# Editing a nanobody against a Bradyrhizobium ABM domain-containing protein

The target, an ABM domain-containing protein from Bradyrhizobium: MNVYVSVTGFRPHRGITRLVRFWWHTLRAVRQARAASGNLRVALRPVNGIYHTLTVWTDEASMRAYVKSGAHRRAMIGFRDLGAGKTLGFVSDAEPSWDIAYARWQREARDV

The starting nanobody, numbered sequentially rather than by an antibody scheme: QWQLVESGGGLVQAGGSLRLSCTASGFTSIPNLMGWYRQTAGNEREWVAFIRISGSTRYADSVKGRFTISRDNAKNTVYLQMNSLKPEDTAVYYCAAKQFIFTLGILEDYYYWGQGTPVTVSS

Backbone model:
């Protein structure tokens, strides 16, 4: 059984208000992802001012349902003026390590 | 820290049943997700079934309708009832539990693994 992997990098704009809003949305989105049907893993790590979120899912449909609902949907609306992001989704035959997912994101991610 | 002890593996004929158990100990809180992975020779571990603290379950397509996962939160134990076993189900079955790690700007689900329990399904 393959897994579906989503890797996002997001650079928040400067400003304390924007940073507080970014973390408020991000923490709520992380909590909902961890509880979402089909979620296998969530990780978030900063690299050079970019916050990278790795999520692993049992299938792509589960990831897409999460993206369209709850805190993630509200975050997407709010993120329009909070910063800039790039995302990558792919099918994998195993749960990738952080290093593998990050390297693929660097090569292949597209603007959100 | 986390200890996961599996039991219930063994040899069974095709069409038979086995019940795997996994008891979690050494924890301060109940894991949000516990489940089972399996590994066949020459392949990566693959998820089989998992159950959340809420009671929500998911199954791999290859086992859906044949396997049932359940959880006893009082005993910190997760069970996998495997019915209608096929030779293709032959694997080492690993119990897994997720712990959320939150440190200095890093948020990460970390998996703890049992030692594995072999299951052999003969034709």
């Amino acid at each position: 059984m393959n897994v579906y992997v989503s890797v996002t990098g997001f650079r928040p704009h400067r400003g304390i208000t924007r940073l507080v809003r970014f973390w408020w949305h991000t923490l709520r989105a992380v909590r909902q992802a961890r509880a979402a049907s089909g979620n296998l893993r969530v990780a978030l790590r900063p690299v050079n001012g970019i916050y990278h979120t790795l999520t692993v899912w049992t299938d792509e449909a589960s990831m897409r349902a999460y993206v369209k609902s709850g805190a993630h949907r509200r975050a997407m609306i709010g993120f329009r003026d909070l910063g800039a992001g790039k995302t990558l989704g792919f099918v994998s035959d195993a749960e990738p390590s952080w290093d593998i997912a990050y390297a693929r994101w660097q090569r292949e991610a597209r603007d959100v | 820290q986390w200890q996961l002890v599996e039991s219930g593996g063994g040899l069974v004929q095709a069409g038979g049943s086995l019940r795997l158990s996994c008891t979690a100990s050494g924890f301060t809180s109940i894991p949000n997700l516990m489940g089972w992975y399996r590994q066949t020779a020459g392949n990566e571990r693959e998820w089989v079934a998992f159950i959340r603290i809420s009671g929500s379950t998911r199954y791999a397509d290859s086992v859906k309708g044949r396997f049932t996962i359940s959880r006893d939160n009082a005993k910190n134990t997760v069970y996998l009832q495997m019915n209608s076993l096929k030779p293709e189900d032959t694997a080492v079955y690993y119990c897994a539990a997720k712990q959320f790690i939150f440190t200095l700007g890093i948020l990460e689900d970390y998996y703890y693994w049992g030692q594995g329990t072999p299951v052999t399904v003969s034709s």

All structures and binding outcomes here are computed predictions, not measurements.

## p.Arg52Tyr

Would swapping the starting design for p.Arg52Tyr improve predicted binding? No, it is a lateral change. In CDR2, Arg52 hydrogen-bonds to the backbone of target Arg34, Ala36 and Asn39. Tyrosine instead rests against target Ser37 and bonds to the backbone of Gly38 and Asn39. New hydrogen bonds elsewhere may offset lost framework contacts. The edit is not kept.

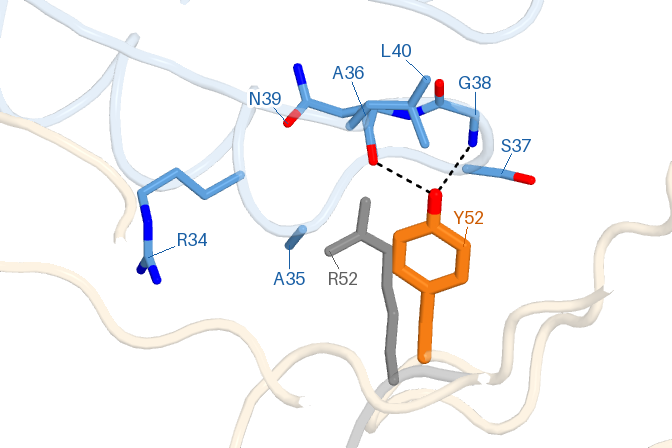
Edit p.Arg52Tyr, with the old side chain gray, the new one orange and target residues Arg34 through Leu40 blue. Each close-up shows one of several predicted models, with close polar atoms joined by dashes; the text follows the consensus of the predictions, so the two can differ.

## p.Lys98Asp, p.Phe100Glu and p.Leu107Glu

Are p.Lys98Asp, p.Phe100Glu and p.Leu107Glu together enhancing, neutral or detrimental to predicted affinity? Strongly detrimental, so they are dropped. In CDR3, Lys98 only grazes the target, but Phe100 lies against target Val30 and Arg34, and Leu107 against target Leu27, Val30 and Leu44. The edited nanobody cannot be placed reliably. Putting charges on nonpolar surface is a likely cause, though no edit is isolated.

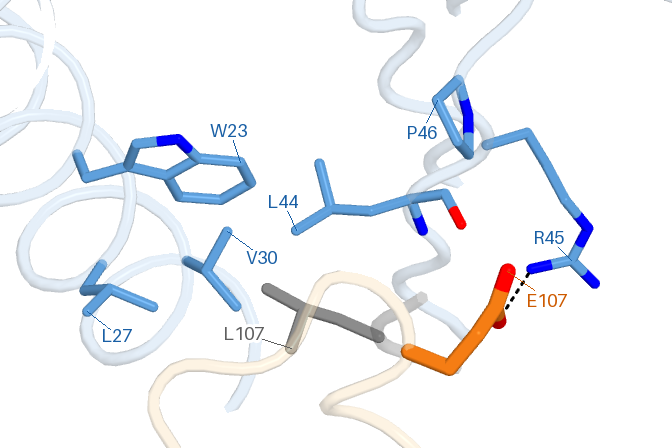
Edit p.Leu107Glu with target Trp23, Leu27, Val30 and Leu44.

## p.Phe100Ile, p.Ile106Val and p.Glu108Asp

Do p.Phe100Ile, p.Ile106Val and p.Glu108Asp improve complementarity? No, predicted binding is about the same. Within CDR3, Ile100 keeps target Arg34 but loses Val30, Val106 remains peripheral, and the shorter Asp108 keeps the salt bridge to target Arg41 but not Arg45. A new hydrogen bond from binder Lys98 to the target's Leu40 backbone may compensate. The starting design stays.

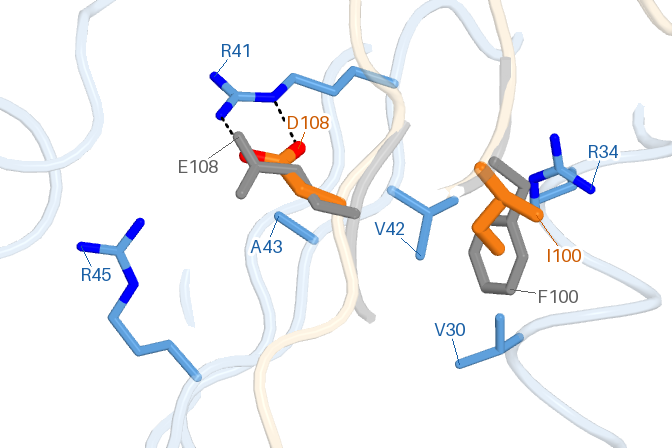
Edits p.Glu108Asp and p.Phe100Ile with target Val30, Arg34, Arg41 and Arg45.

## p.Leu107Asp

How is predicted binding affected by p.Leu107Asp? Very negatively, and the edit is discarded. Binder Leu107 sits among hydrophobic target side chains and pairs its backbone with target Leu44. With aspartate, no dependable complex emerges. Burying a carboxylate is costly, which would also fit the earlier design containing Glu107.

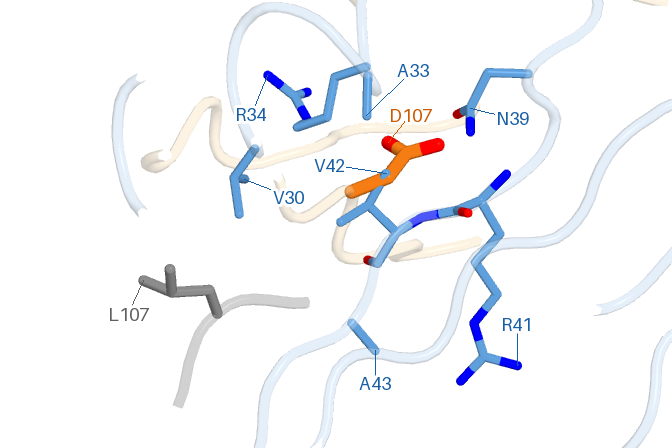
Edit p.Leu107Asp, overlaid on the earlier pose, with target Val30, Arg34 and Val42.

## p.Asn32Tyr

Would adopting p.Asn32Tyr improve on the best design so far? No, it is a predicted setback and is left out. Asn32 in CDR1 only brushes target Arg34, and the tyrosine design has no clear binding position. So slight a contact does not explain the loss.

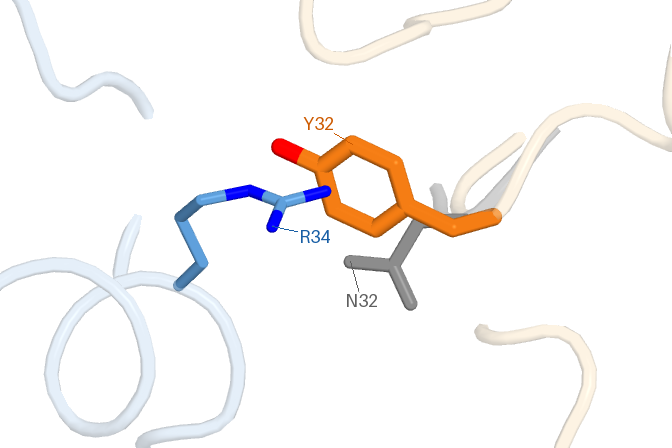
Edit p.Asn32Tyr beside target Arg34.

## p.Asp109Pro

Is p.Asp109Pro enhancing, neutral or detrimental to modelled affinity? Detrimental, so Asp109 stays. This CDR3 residue forms a salt bridge with target Arg34 and pairs backbones with strand residue Val42 of the target. Proline has neither a charge nor a backbone NH, which may be why its placement is uncertain.

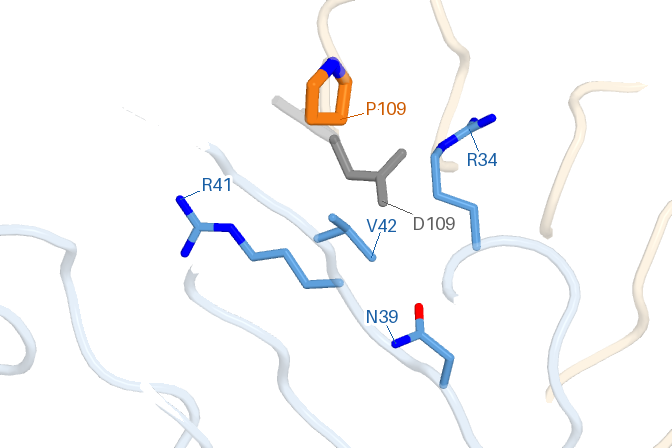
Edit p.Asp109Pro, overlaid on the earlier pose, with target Arg34, Arg41 and Val42.

## p.Arg58Tyr

Does p.Arg58Tyr improve the fit to the target? No, predicted binding worsens. Arg58 in CDR2 hydrogen-bonds to target Ser37, Thr58 and Ser62 and forms a salt bridge with Asp59. Neutral tyrosine probably cannot reproduce that network, and the design has no convincing docking. Arginine is retained.

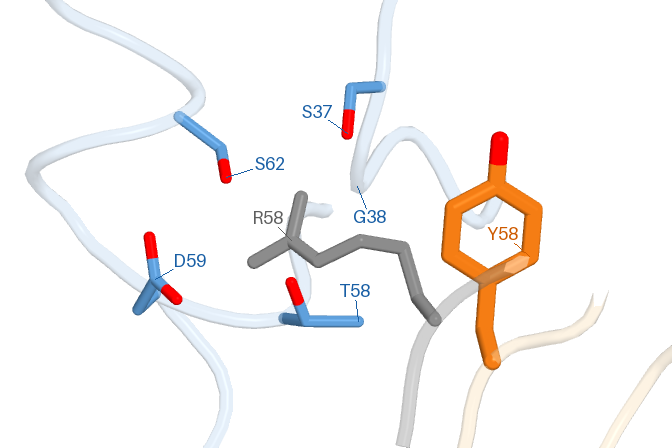
Edit p.Arg58Tyr with target Ser37, Thr58, Asp59 and Ser62.

## p.Arg58Tyr, p.Phe100Tyr and p.Asp109Ile

How do p.Arg58Tyr, p.Phe100Tyr and p.Asp109Ile affect expected binding? Very negatively, and none is kept. The design removes the charged partners of target Asp59 and Arg34, adds a hydroxyl to the ring that met target Val30, and yields no trustworthy complex. It fares worse than p.Arg58Tyr alone, but the other edits' shares cannot be separated.

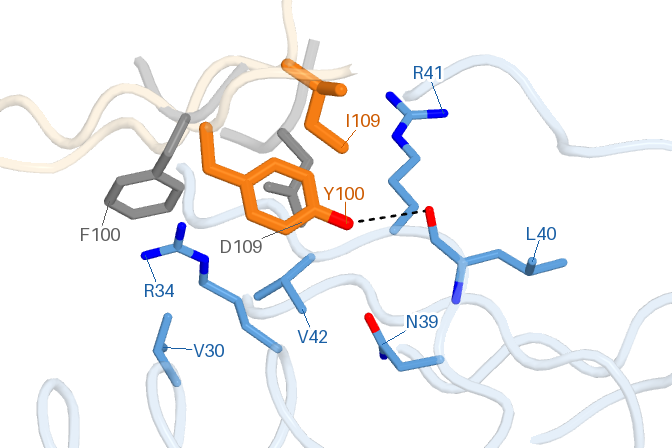
Edits p.Asp109Ile and p.Phe100Tyr with target Val30, Arg34 and Val42.

## p.Arg58Gln

Would switching to p.Arg58Gln improve predicted binding? No, it is a setback and is not adopted. Glutamine can hydrogen-bond, yet the binding position becomes uncertain. Like tyrosine, it cannot form a salt bridge with target Asp59, suggesting that arginine's charge and reach matter.

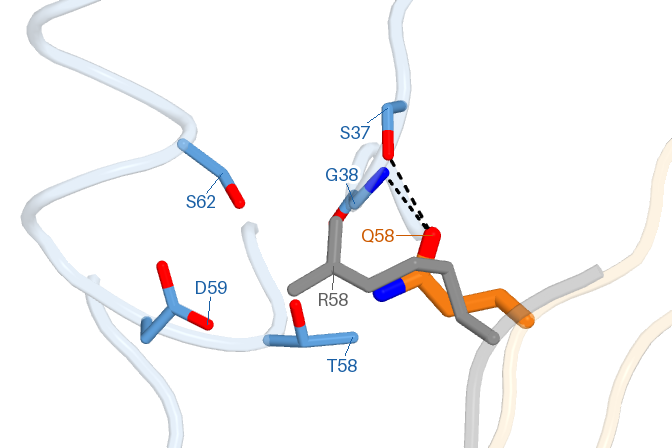
Edit p.Arg58Gln with target Ser37, Thr58, Asp59 and Ser62.

## p.Phe50Trp

Does p.Phe50Trp enhance, preserve or reduce computed affinity? It reduces it, so Phe50 remains. This CDR2 ring lies against target Gly38, Leu40 and Thr58. Tryptophan gives no reliable arrangement, perhaps because it is too large for the space.

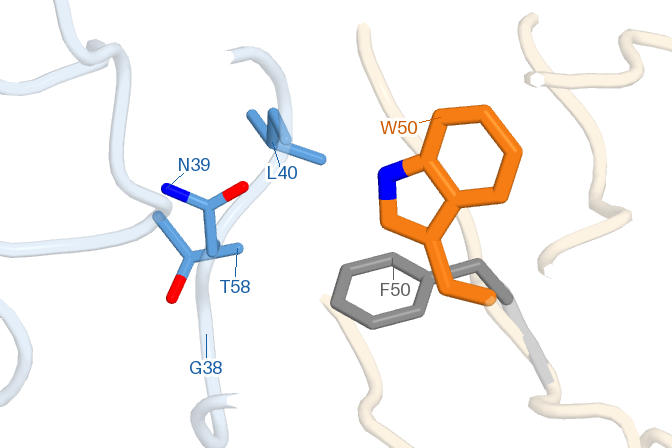
Edit p.Phe50Trp, overlaid on the earlier pose, with target Gly38, Leu40 and Thr58.

## p.Gly105Pro

Does p.Gly105Pro improve complementarity? Yes, predicted binding improves greatly. Gly105 in CDR3 hardly meets the target, whereas proline nestles against target Trp23 and Pro46. Binder Leu104 also reaches that tryptophan, and binder Lys98 bonds to the target's Leu40 backbone. Proline adds nonpolar surface and probably steadies the loop. This becomes the best design so far.

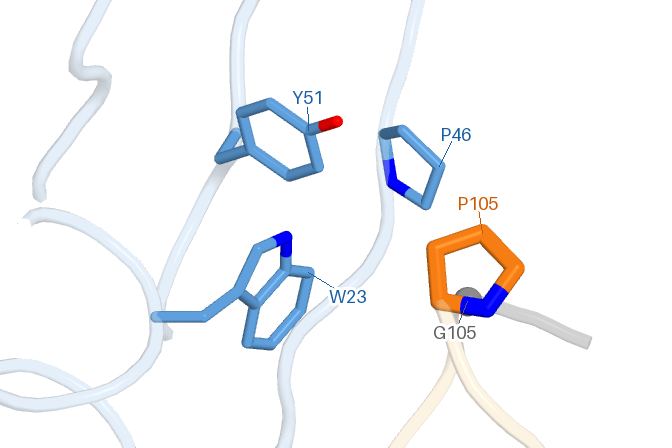
Edit p.Gly105Pro with target Trp23, Pro46 and Tyr51.

## p.Phe50Tyr, p.Arg58Ser and p.Ile106Met

How is modelled binding affected by adding p.Phe50Tyr, p.Arg58Ser and p.Ile106Met? Negatively, and they are set aside. Binder Tyr50 bonds to the target's Gly38 backbone, and Met106 leans on target Arg45 and Pro46, but Ser58 merely skims target Thr58. Losing the arginine network plausibly outweighs the gains, in line with earlier edits there, though this design does not isolate it.

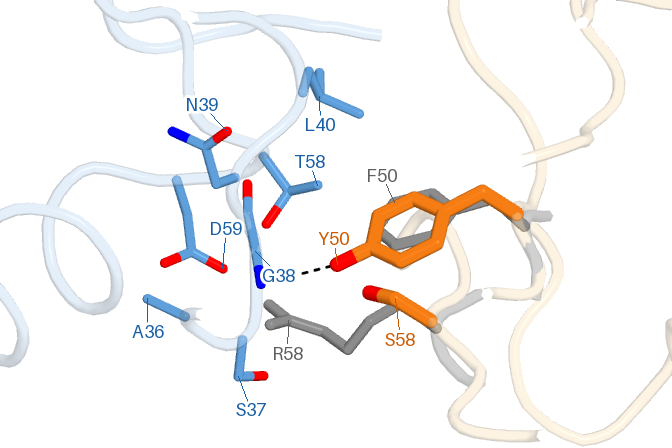
Edits p.Phe50Tyr and p.Arg58Ser with target Gly38, Leu40, Thr58 and Asp59.

## p.Lys98Arg

Would p.Lys98Arg improve on the best design so far? Yes, it is a predicted improvement and is carried forward. Arginine keeps lysine's hydrogen bond to the target's Leu40 backbone and adds bonds to target Asn39 and the Arg34 backbone. Its broad guanidinium group apparently gains more than it loses by approaching that arginine's positive charge.

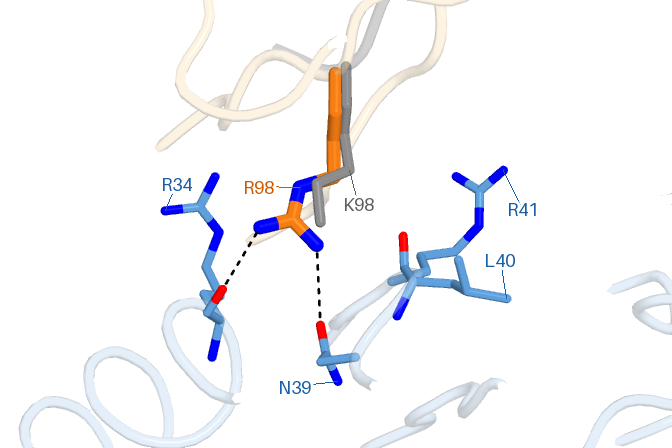
Edit p.Lys98Arg with target Arg34, Asn39 and Leu40.

## p.Ser29Ile

Is p.Ser29Ile enhancing, neutral or detrimental to predicted affinity? Essentially neutral. Neither side chain at this CDR1 position makes lasting contact with the target, and the best design so far is unchanged.

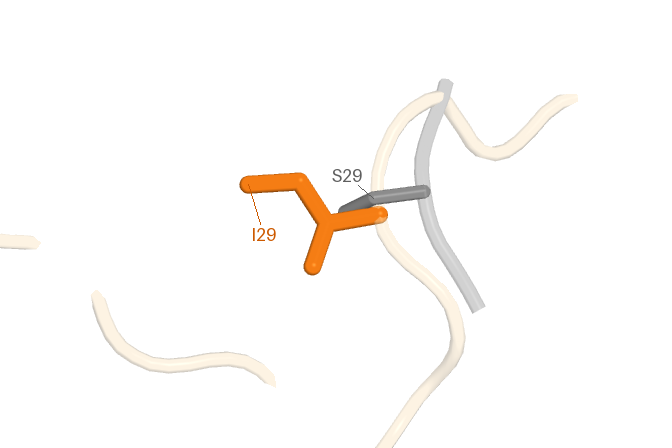
Edit p.Ser29Ile, with no target residue near enough to draw.

## p.Ser29Ile, p.Asn32Asp and p.Phe102Val

Do p.Ser29Ile, p.Asn32Asp and p.Phe102Val improve the fit? Yes, predicted binding improves, and all are kept. Binder Asn32 by now hydrogen-bonds to target Arg34, and aspartate makes this a salt bridge. Binder Ile29 stays out of steady contact, while Val102 in CDR3 gives up phenylalanine's contact with target Leu27. The salt bridge is the likeliest explanation, but p.Asn32Asp is not tested apart from p.Phe102Val.

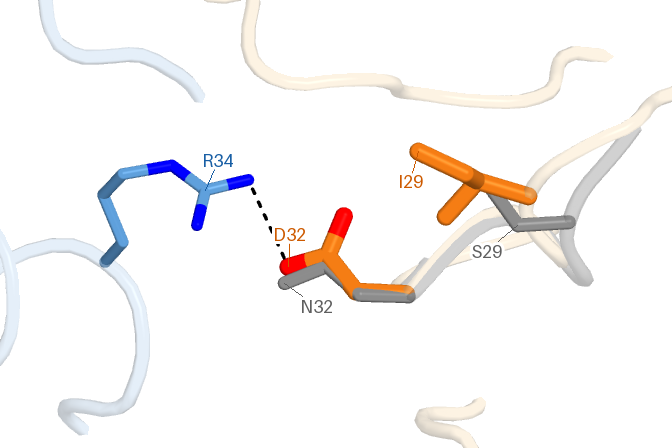
Edits p.Asn32Asp and p.Ser29Ile with target Arg34.

## p.Arg52Glu

How is expected binding affected by p.Arg52Glu? Negatively, so Arg52 stays. Arginine bonds to the backbone of target Arg34, Ala36 and Asn39 and touches Ala35, while glutamate holds no consistent contact. This stretch seems to need a hydrogen-bond donor, which arginine and the tolerated tyrosine supply and glutamate does not.

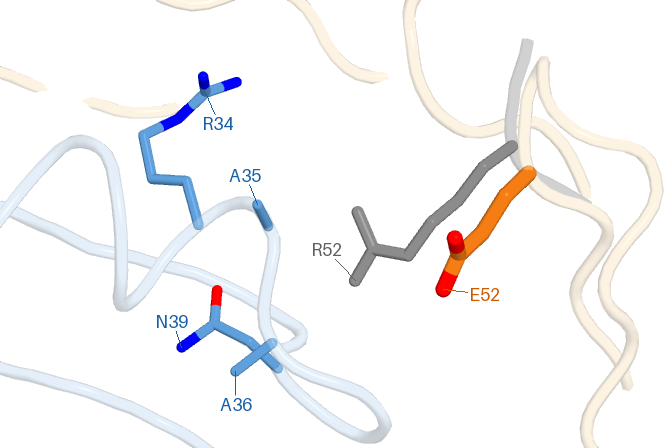
Edit p.Arg52Glu with target Arg34, Ala35, Ala36 and Asn39.

## What the target wants

The best design overall carries p.Ser29Ile, p.Asn32Asp, p.Lys98Arg, p.Phe102Val and p.Gly105Pro. It has a confidently modelled interface and is predicted to bind far better than the start.

Its sequence: QWQLVESGGGLVQAGGSLRLSCTASGFTIIPDLMGWYRQTAGNEREWVAFIRISGSTRYADSVKGRFTISRDNAKNTVYLQMNSLKPEDTAVYYCAARQFIVTLPILEDYYYWGQGTPVTVSS

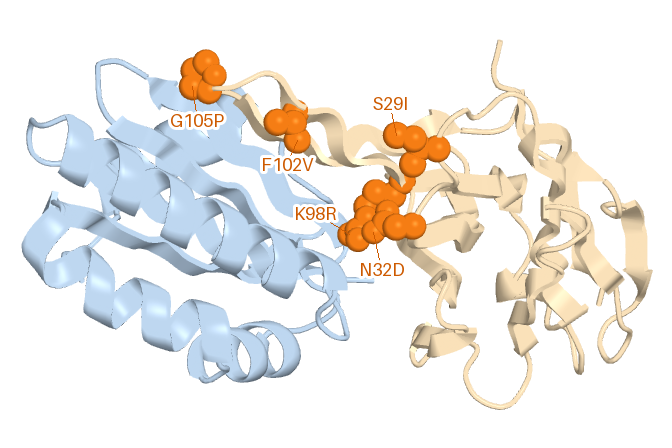
The final complex, with the target pale blue, the binder pale orange and the edited side chains as orange spheres.

The predictions favor nonpolar CDR3 side chains, especially Pro105 and Leu107, against target Trp23, Leu27, Val30, Leu44 and Pro46, with binder Leu107 and Asp109 pairing backbones with the target's strand. Around target Arg34, they favor binder Asp109 and, less certainly, Asp32. The target's Arg34–Leu40 stretch suits hydrogen-bond donors such as binder Arg52 and Arg98, while target Asp59 and its polar neighbors suit binder Arg58. At binder position 50, phenylalanine is preferred to tryptophan.

Conservative edits at binder positions 100, 106 and 108 appear tolerated together. The predictions argue against acids at 52 or 107, tyrosine at 32, proline at 109 and giving up the arginine at 58.